# Binding a nuclear transport factor 2 family protein

A tryptophan on a strand, accompanied by two phenylalanines, marks the site on this target, a nuclear transport factor 2 family protein. All structures and binding outcomes here were computed rather than measured.

Target: MEYWNCGANGRSGARGGNMTDKEIATRLRRLEDREEIRVLVALYSKHVDDHDFSALATLWAPDARYSWKDSPDVTIGGEKVAALLKSRIEPTGPSFHVNHDHVIEFGDDPDHATGLVCAHAETSGPTGQNMAAIRYHDRYVRHGGQWKFAERALAFLYFTPVGDYHEIMRAEHRMRLPNGKTLLAHWPTFQS

Starting minibinder: PRPRYPDLSPEEIKAVIEEYQRLERKKKENGGKASEEEEERIDRLYMIIFMWMFNVSLDLDLQ

This is the structural model for those sequences.
Amino acid sequence: MEYWNCGANGRSGARGGNMTDKEIATRLRRLEDREEIRVLVALYSKHVDDHDFSALATLWAPDARYSWKDSPDVTIGGEKVAALLKSRIEPTGPSFHVNHDHVIEFGDDPDHATGLVCAHAETSGPTGQNMAAIRYHDRYVRHGGQWKFAERALAFLYFTPVGDYHEIMRAEHRMRLPNGKTLLAHWPTFQS
Amino acid sequence: PRPRYPDLSPEEIKAVIEEYQRLERKKKENGGKASEEEEERIDRLYMIIFMWMFNVSLDLDLQ
């Protein structure tokens, strides 16, 4: 190791294969941050499915936002988000939220990041059993040394009773309601 | 101003859910059939639960 790092040269600036200790530490921090953010997202799903509302409440920054993507109905404040989630989830039966791919992007501010999480869910609610495919549009912030949700906005590819699933991907209106009524799916959308 | 169903109290939403579930059970016990009035009430109660559950306000008059 020392021989490799202490070669005959006294300076960095070699081609991108040789990094300074400061550059290594920065890259390691970014890898740790990425992993911590993935754990945060996994803990959301775990705590929701376990109805562990005290643990779920710890995941939100003080000024966190929670909504459907682009909805004017936004819950603002970590304590209010926690209370909302407890209120809506507590009366439900079993659920299973599975996170898939998670795209994480860092900007110039090392204490902020964004995410896009693709997920499936099976739920048992007051109106029956449903299947959903979801994209979570997340913002994350490091608060008190820990990564927290700054925002989570939900976009549905579909939300449907299990019995209607066989036809769901043939429709554009994939939010299923009773009596043949539907809403347009939130995703995919194309910006103009 | 339109109704704000996401703001229902715990007691109010519980009553809505219980009435919805009662009507659905009655329909199931009657071979999947309900009167037109009962179907309209089932649909309205479902929409209230849906808006409450997802914390969204939808304009039902445009539906």
């Amino acid at each position: 190791m020392e021989y490799w790092n202490c070669g005959a040269n006294g300076r960095s600036g070699a081609r991108g294969g040789n990094m300074t200790d400061k550059e290594i530490a920065t890259r390691l921090r970014r890898l740790e941050d990425r992993e911590e953010i993935r754990v945060l997202v996994a803990l959301y799903s775990k705590h929701v499915d376990d109805h562990d509302f005290s643990a779920l409440a710890t995941l939100w920054a003080p000024d966190a936002r929670y909504s459907w993507k682009d909805s004017p109905d936004v819950t603002i404040g970590g304590e209010k988000v926690a209370a909302l989630l407890k209120s809506r989830i507590e009366p439900t039966g079993p659920s299973f939220h599975v996170n898939h791919d998670h795209v994480i992007e860092f900007g110039d501010d090392p204490d902020h990041a964004t995410g896009l999480v693709c997920a499936h869910a099976e739920t048992s609610g007051p109106t029956g059993q449903n299947m959903a495919a979801i994209r979570y549009h997340d913002r994350y912030v490091r608060h008190g040394g820990q990564w927290k949700f700054a925002e989570r906005a939900l976009a549905f590819l579909y939300f449907t009773p299990v019995g209607d699933y066989h036809e769901i991907m043939r429709a554009e209106h994939r939010m299923r309601l009773p009596n043949g009524k539907t809403l347009l799916a939130h995703w995919p959308t194309f910006q103009s | 101003p339109r109704p704000r169903y996401p703001d229902l109290s715990p007691e109010e939403i519980k009553a809505v859910i219980e009435e919805y579930q009662r009507l659905e059970r009655k329909k199931k016990e009657n071979g999947g059939k309900a009167s037109e009035e009962e179907e309209e009430r089932i649909d309205r109660l479902y929409m209230i639960i849906f808006m409450w559950m997802f914390n969204v306000s939808l304009d039902l008059d445009l539906q």

Residues numbered up to 63 below are the binder's, and higher numbers are the target's. Initially, the binder's second helix set Phe50 and Phe54 against target Trp68, its first helix met Pro126 and Thr127, and its loops reached Asp73, Thr75 and Arg88.

## 1. Y46S and S57T

The binder with Y46S and S57T was predicted to bind more avidly than the starting design. In helix 2, Tyr46 had rested against target Thr127, Leu177 and Pro178, whereas the small serine reached only Pro178. Loop residue 57 kept its backbone hydrogen bond to Asp73.

Met47 gained contact with Asn179, Phe50 traded Leu183 for Pro178, and Gln21 lost its hydrogen bond to Pro126. Removing the ring may have let the helix settle, though neither change was tested alone. Both were carried forward.

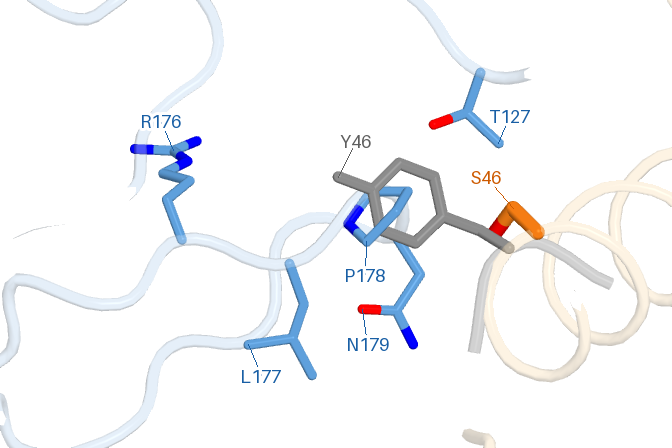
Y46S near target Thr127, Leu177 and Pro178, with the old side chain gray, the new one orange and target residues blue. Each close-up shows one of several predicted models, with close polar atoms joined by dashes; the text goes by what most predictions agree on, which may be fewer bonds.

## 2. F54H and N55Y

With F54H and N55Y, much predicted affinity was lost. Phe54, ending helix 2, had met target Trp68, Phe156 and Phe159, while Asn55 hydrogen-bonded to Thr75 and touched Leu84. The variant could not be placed reliably. Polar histidine may suit the aromatic cluster poorly, or tyrosine may be too bulky.

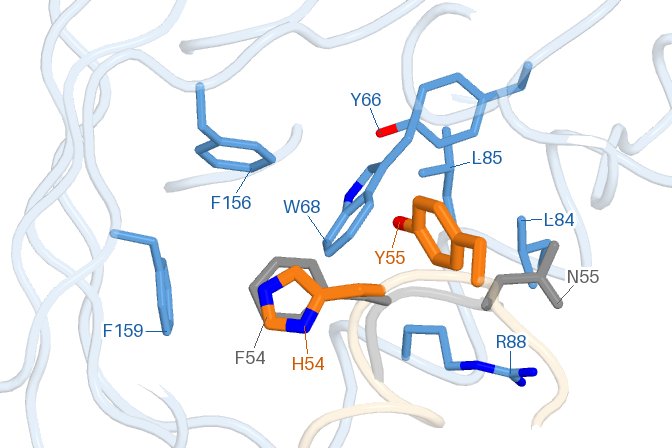
F54H and N55Y laid onto the earlier design's pose, near target Trp68, Leu84, Phe156 and Phe159.

## 3. V56I

For V56I, expected binding was on par with the current lead's. Either loop residue leaned on target Trp68, so the extra carbon apparently added little. Valine stayed.

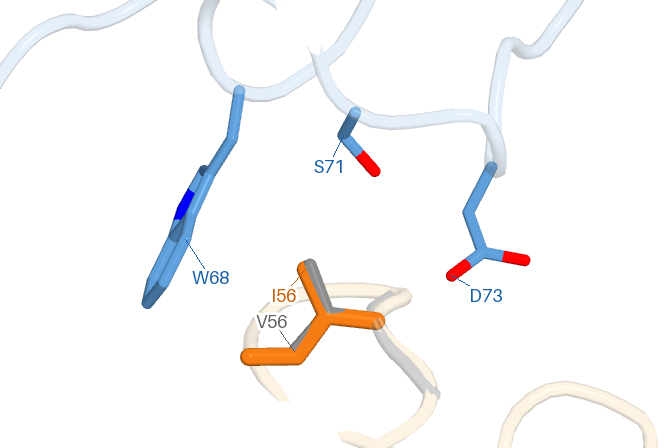
V56I beside target Trp68, Ser71 and Asp73.

## 4. R4L and P6W

The binder with R4L and P6W was predicted to bind less avidly than the current lead. In the opening loop, Arg4 had formed a salt bridge with target Asp73, and Pro6 a backbone hydrogen bond with Arg88. Leucine found no lasting partner, and tryptophan only grazed those residues. Losing either polar link could explain the result.

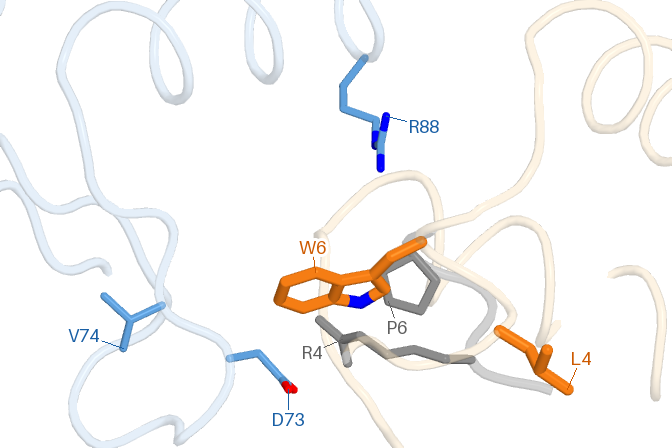
R4L and P6W near target Asp73 and Arg88.

## 5. E39Q and M47L

As a result of E39Q and M47L, predicted affinity was gained, and both helix 2 changes were kept. Position 39 made no stable contact either way, and Leu47 met target Leu177 and Asn179 as methionine had. The contacts do not explain the gain, though leucine's lower flexibility or the removed charge might.

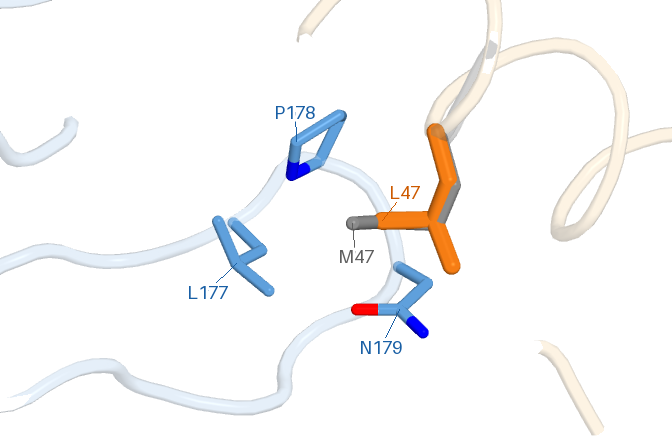
M47L beside target Leu177, Pro178 and Asn179.

## 6. D43Y and L60F

For D43Y with L60F, expected binding was weaker than the current lead's. In helix 2, Tyr43 retained target Asn179 and added Lys181. Loop residue 60, previously unengaged, reached Lys181 and Leu183, while Leu47 lost Asn179. The new rings may have disturbed the existing fit.

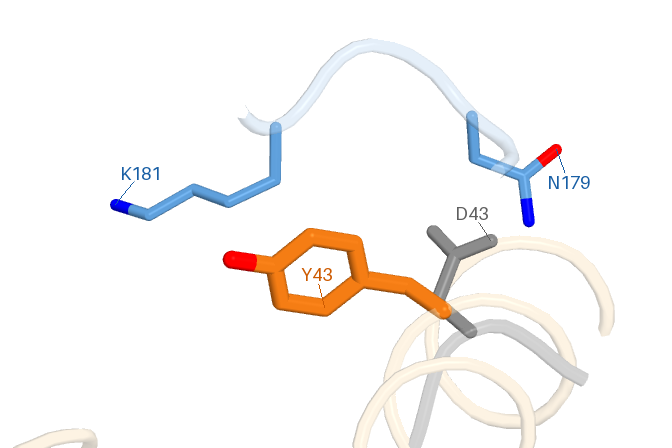
D43Y near target Asn179 and Lys181.

## 7. V56I

Tried on the updated lead, V56I gave a binder predicted to bind about as avidly. Isoleucine again simply reproduced valine's contact with target Trp68 and was not kept.

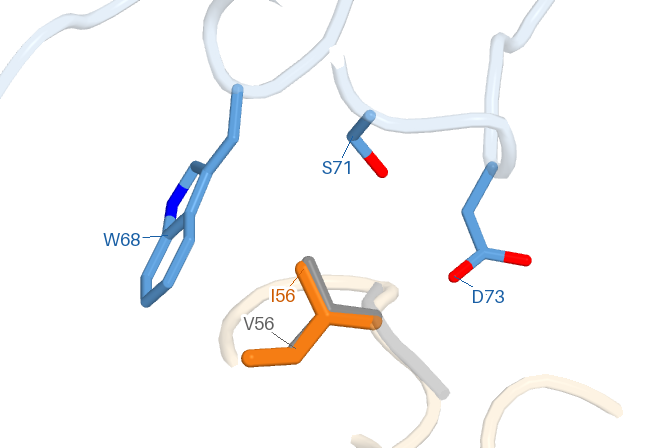
V56I with target Trp68, Ser71 and Asp73.

## 8. E18A and E40K

With E18A and E40K, modelled affinity was neither clearly gained nor lost. Neither position, one in each helix, engaged the target before or after, which probably explains the tolerance for altered charge. The lead stood.

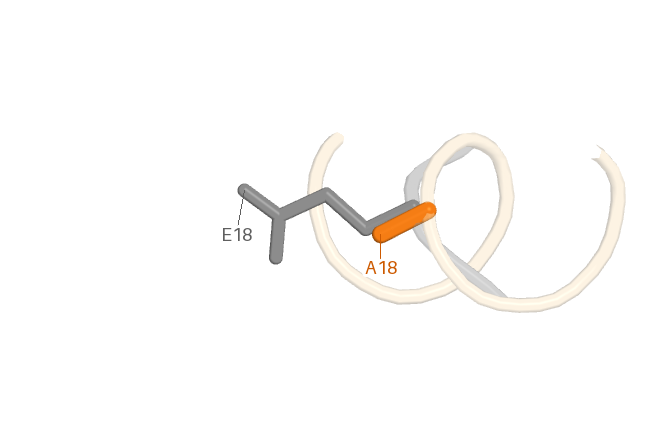
E18A, with no target residue close enough to draw.

## 9. L62M

For L62M, binding was expected to roughly match the current lead's. In the binder's tail, methionine reached target Leu177 and Leu183, where leucine had made no lasting contact. Ordering a flexible tail may cost as much as such contacts return. Leucine stayed.

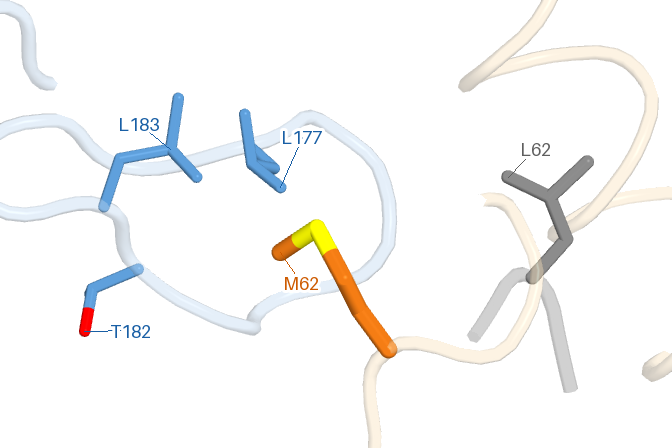
L62M near target Leu177 and Leu183, with the old binder laid onto the new pose.

## 10. I13G

The binder with I13G was predicted to bind more avidly than the current lead, and replaced it. Neither residue at this helix 1 position held the target directly. However, Pro10 now met target Ser87, Lys14 formed a salt bridge with Glu90, and Ile17 gained Pro91 as Trp52 lost it. Removing the side chain plausibly let the helix shift toward the target.

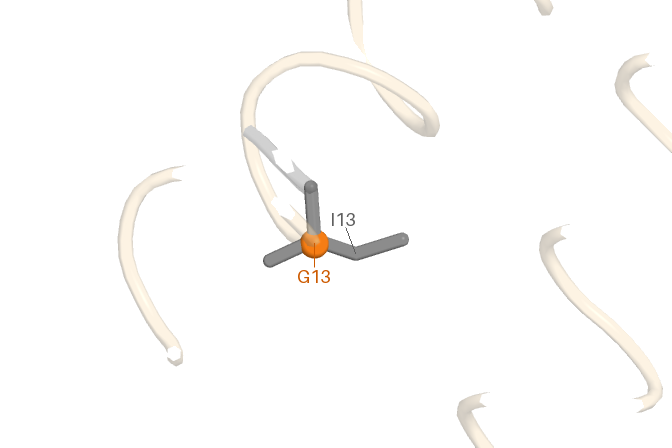
I13G, with no target residue near enough to show.

## 11. D43E and Q63L

After D43E and Q63L, predicted affinity was essentially unchanged. In helix 2, glutamate touched target Asn179 as aspartate had. Terminal Gln63 had only brushed Lys181, whereas leucine made a backbone hydrogen bond to it and met Leu177. Extra tail contacts again seemed to bring little, and neither change was kept.

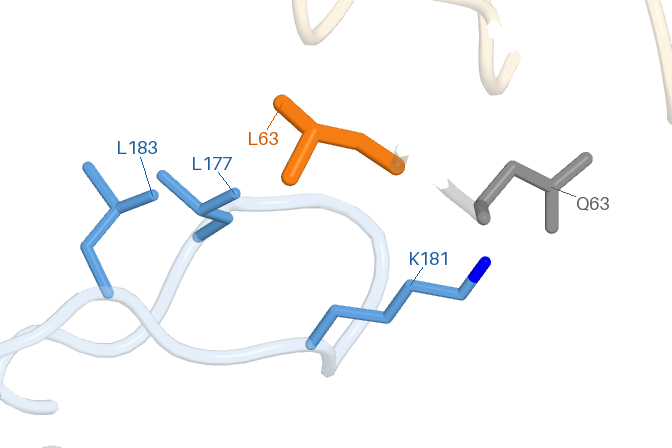
Q63L near target Leu177, Lys181 and Leu183.

## 12. R4M and I17V

For R4M with I17V, expected binding was weaker than the current lead's. Uncharged Met4 gave up the loop's salt bridge and merely skimmed target Asp73. In helix 1, the shorter Val17 kept Pro126 but lost Pro91. Either loss could have been responsible.

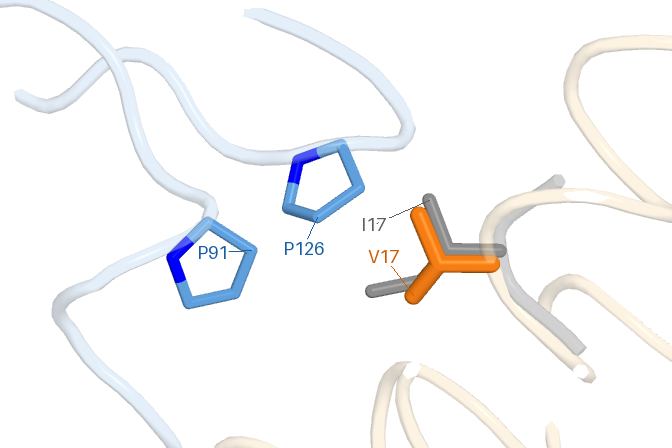
I17V beside target Pro91 and Pro126.

## 13. I17P and Y20E

The binder with I17P and Y20E was predicted to bind far less avidly than the current lead. Position 17 lost target Pro91 and Pro126, and position 20 lost Thr127. The links from Pro6 to Arg88, Pro10 to Ser87 and Lys14 to Glu90 also vanished. Proline, which lacks a backbone hydrogen-bond donor, may have distorted helix 1, and charged glutamate is a poor substitute for an aromatic surface.

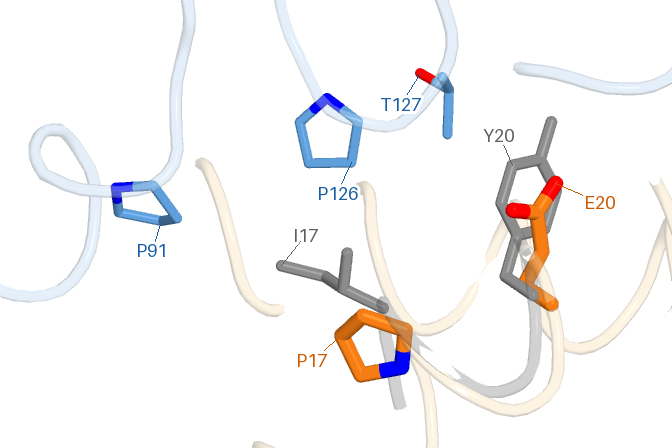
I17P and Y20E near target Pro91, Pro126 and Thr127.

## 14. L8V and F54M

As a result of L8V and F54M, predicted affinity was lost. Loop residue 8 grazed target Arg88 either way. Met54 kept Trp68 and Phe159 but missed Phe156, while Leu47 gained Lys181. Poorer filling of the aromatic cluster seems the likelier cause, although F54M was not tested alone.

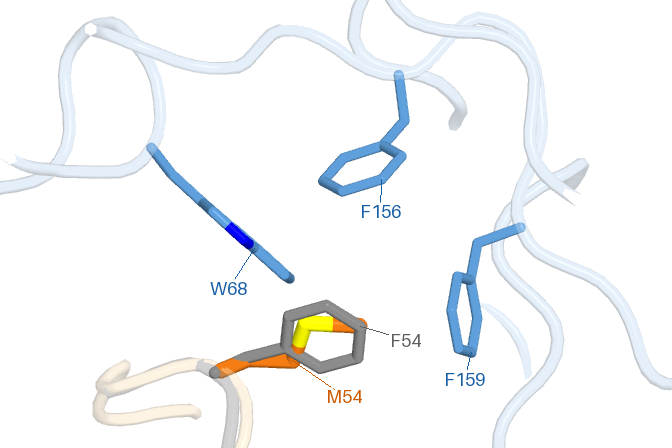
F54M among target Trp68, Phe156 and Phe159.

## 15. N55L

For N55L, binding was expected to be weaker than the current lead's. This loop residue kept target Leu84 and added Tyr66 and Arg88, but leucine's side chain could not hydrogen-bond to Thr75. Elsewhere, Lys14 lost Glu90, Met53 lost Arg88, and Phe54 lost Phe156. Asparagine's hydrogen bond probably helped position the wider interface.

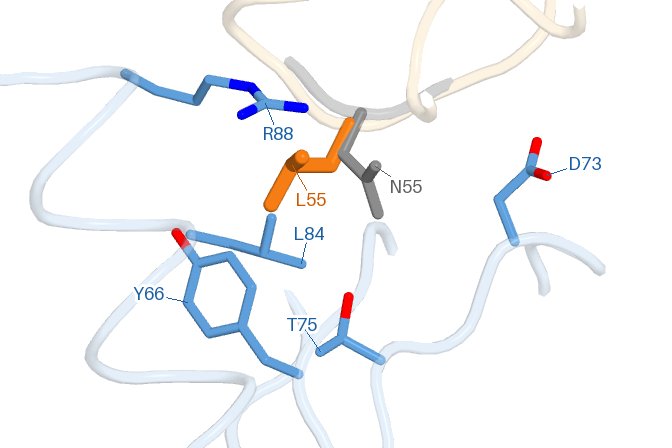
N55L near target Tyr66, Thr75, Leu84 and Arg88.

## 16. F50Y

The binder with F50Y was predicted to bind about as avidly as the current lead. Both rings lay between helix 2 and target Trp68, Phe159, Leu177 and Pro178, and Asn55 gained a hydrogen bond to Arg88. The hydroxyl appeared to be tolerated without benefit, so phenylalanine stayed.

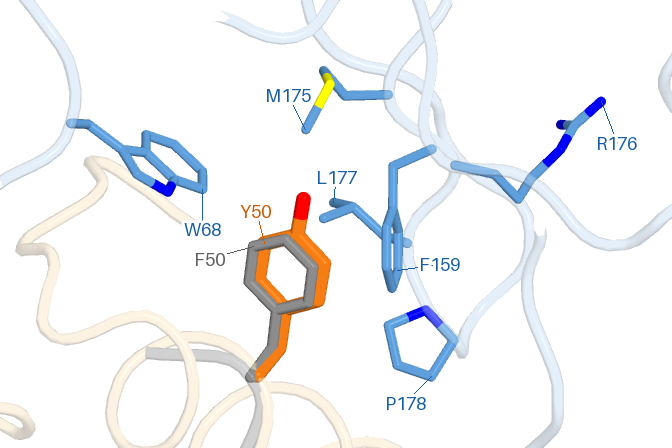
F50Y among target Trp68, Phe159, Leu177 and Pro178.

## 17. I17M and Y20L

With I17M and Y20L in helix 1, modelled affinity fell. Met17 kept target Pro91 but lost Pro126, which Leu20 picked up alongside Thr127. Glu24 also reached Thr127, but Ile49 lost both Pro126 and Thr127, and the Lys14 salt bridge broke. Side-chain shape seemed to matter here, beyond hydrophobicity alone.

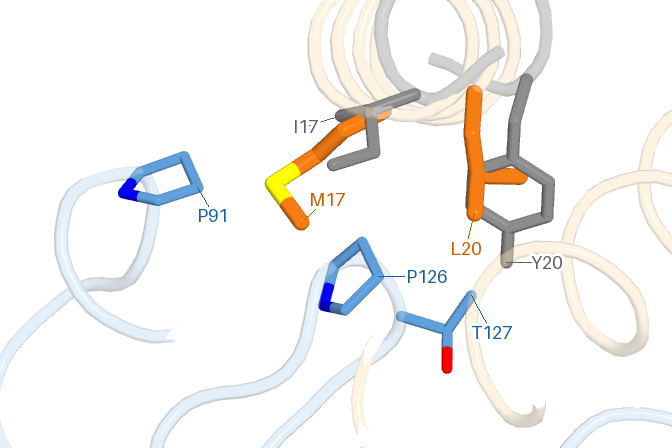
I17M and Y20L near target Pro91, Pro126 and Thr127.

## What this target wants from a binder

The best design was variant 10, carrying I13G, E39Q, Y46S, M47L and S57T. Its predicted binding was far better than the starting design's, and its interface was modelled with confidence.

Final design: PRPRYPDLSPEEGKAVIEEYQRLERKKKENGGKASEEEQERIDRLSLIIFMWMFNVTLDLDLQ

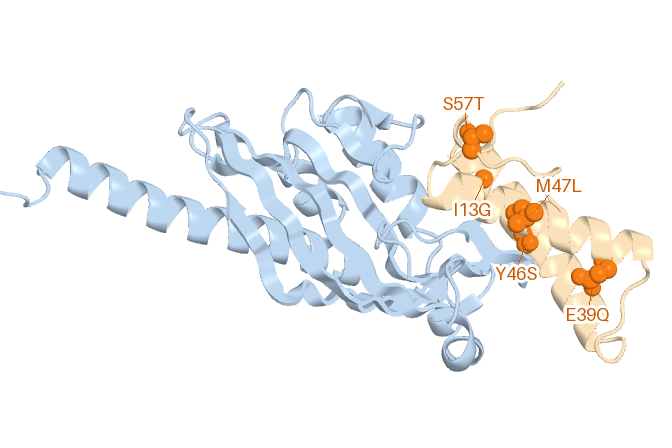
The final complex, with the target pale blue, the binder pale orange and side chains that differ from the start as orange spheres.

The predictions favored aromatic rings against target Trp68 and Phe159: phenylalanine at binder position 54, and phenylalanine or tyrosine at 50. Beside them, they favored Asn55 hydrogen-bonded to Thr75 and accepted valine or isoleucine at 56. Paired changes also supported keeping positive Arg4 opposite Asp73, Pro6 by Arg88, and Ile17 and Tyr20 against the target's proline-bearing loops. The evidence for Phe54 likewise came from pairs.

Small residues were favored at 13 and, together with Thr57, at 46, as was Leu47 with Gln39. Extra tail contacts brought no predicted gain. The predictions argued against proline at 17, added rings at 43 and 60 together, and trading the polar links at 4 and 55 for hydrophobic side chains.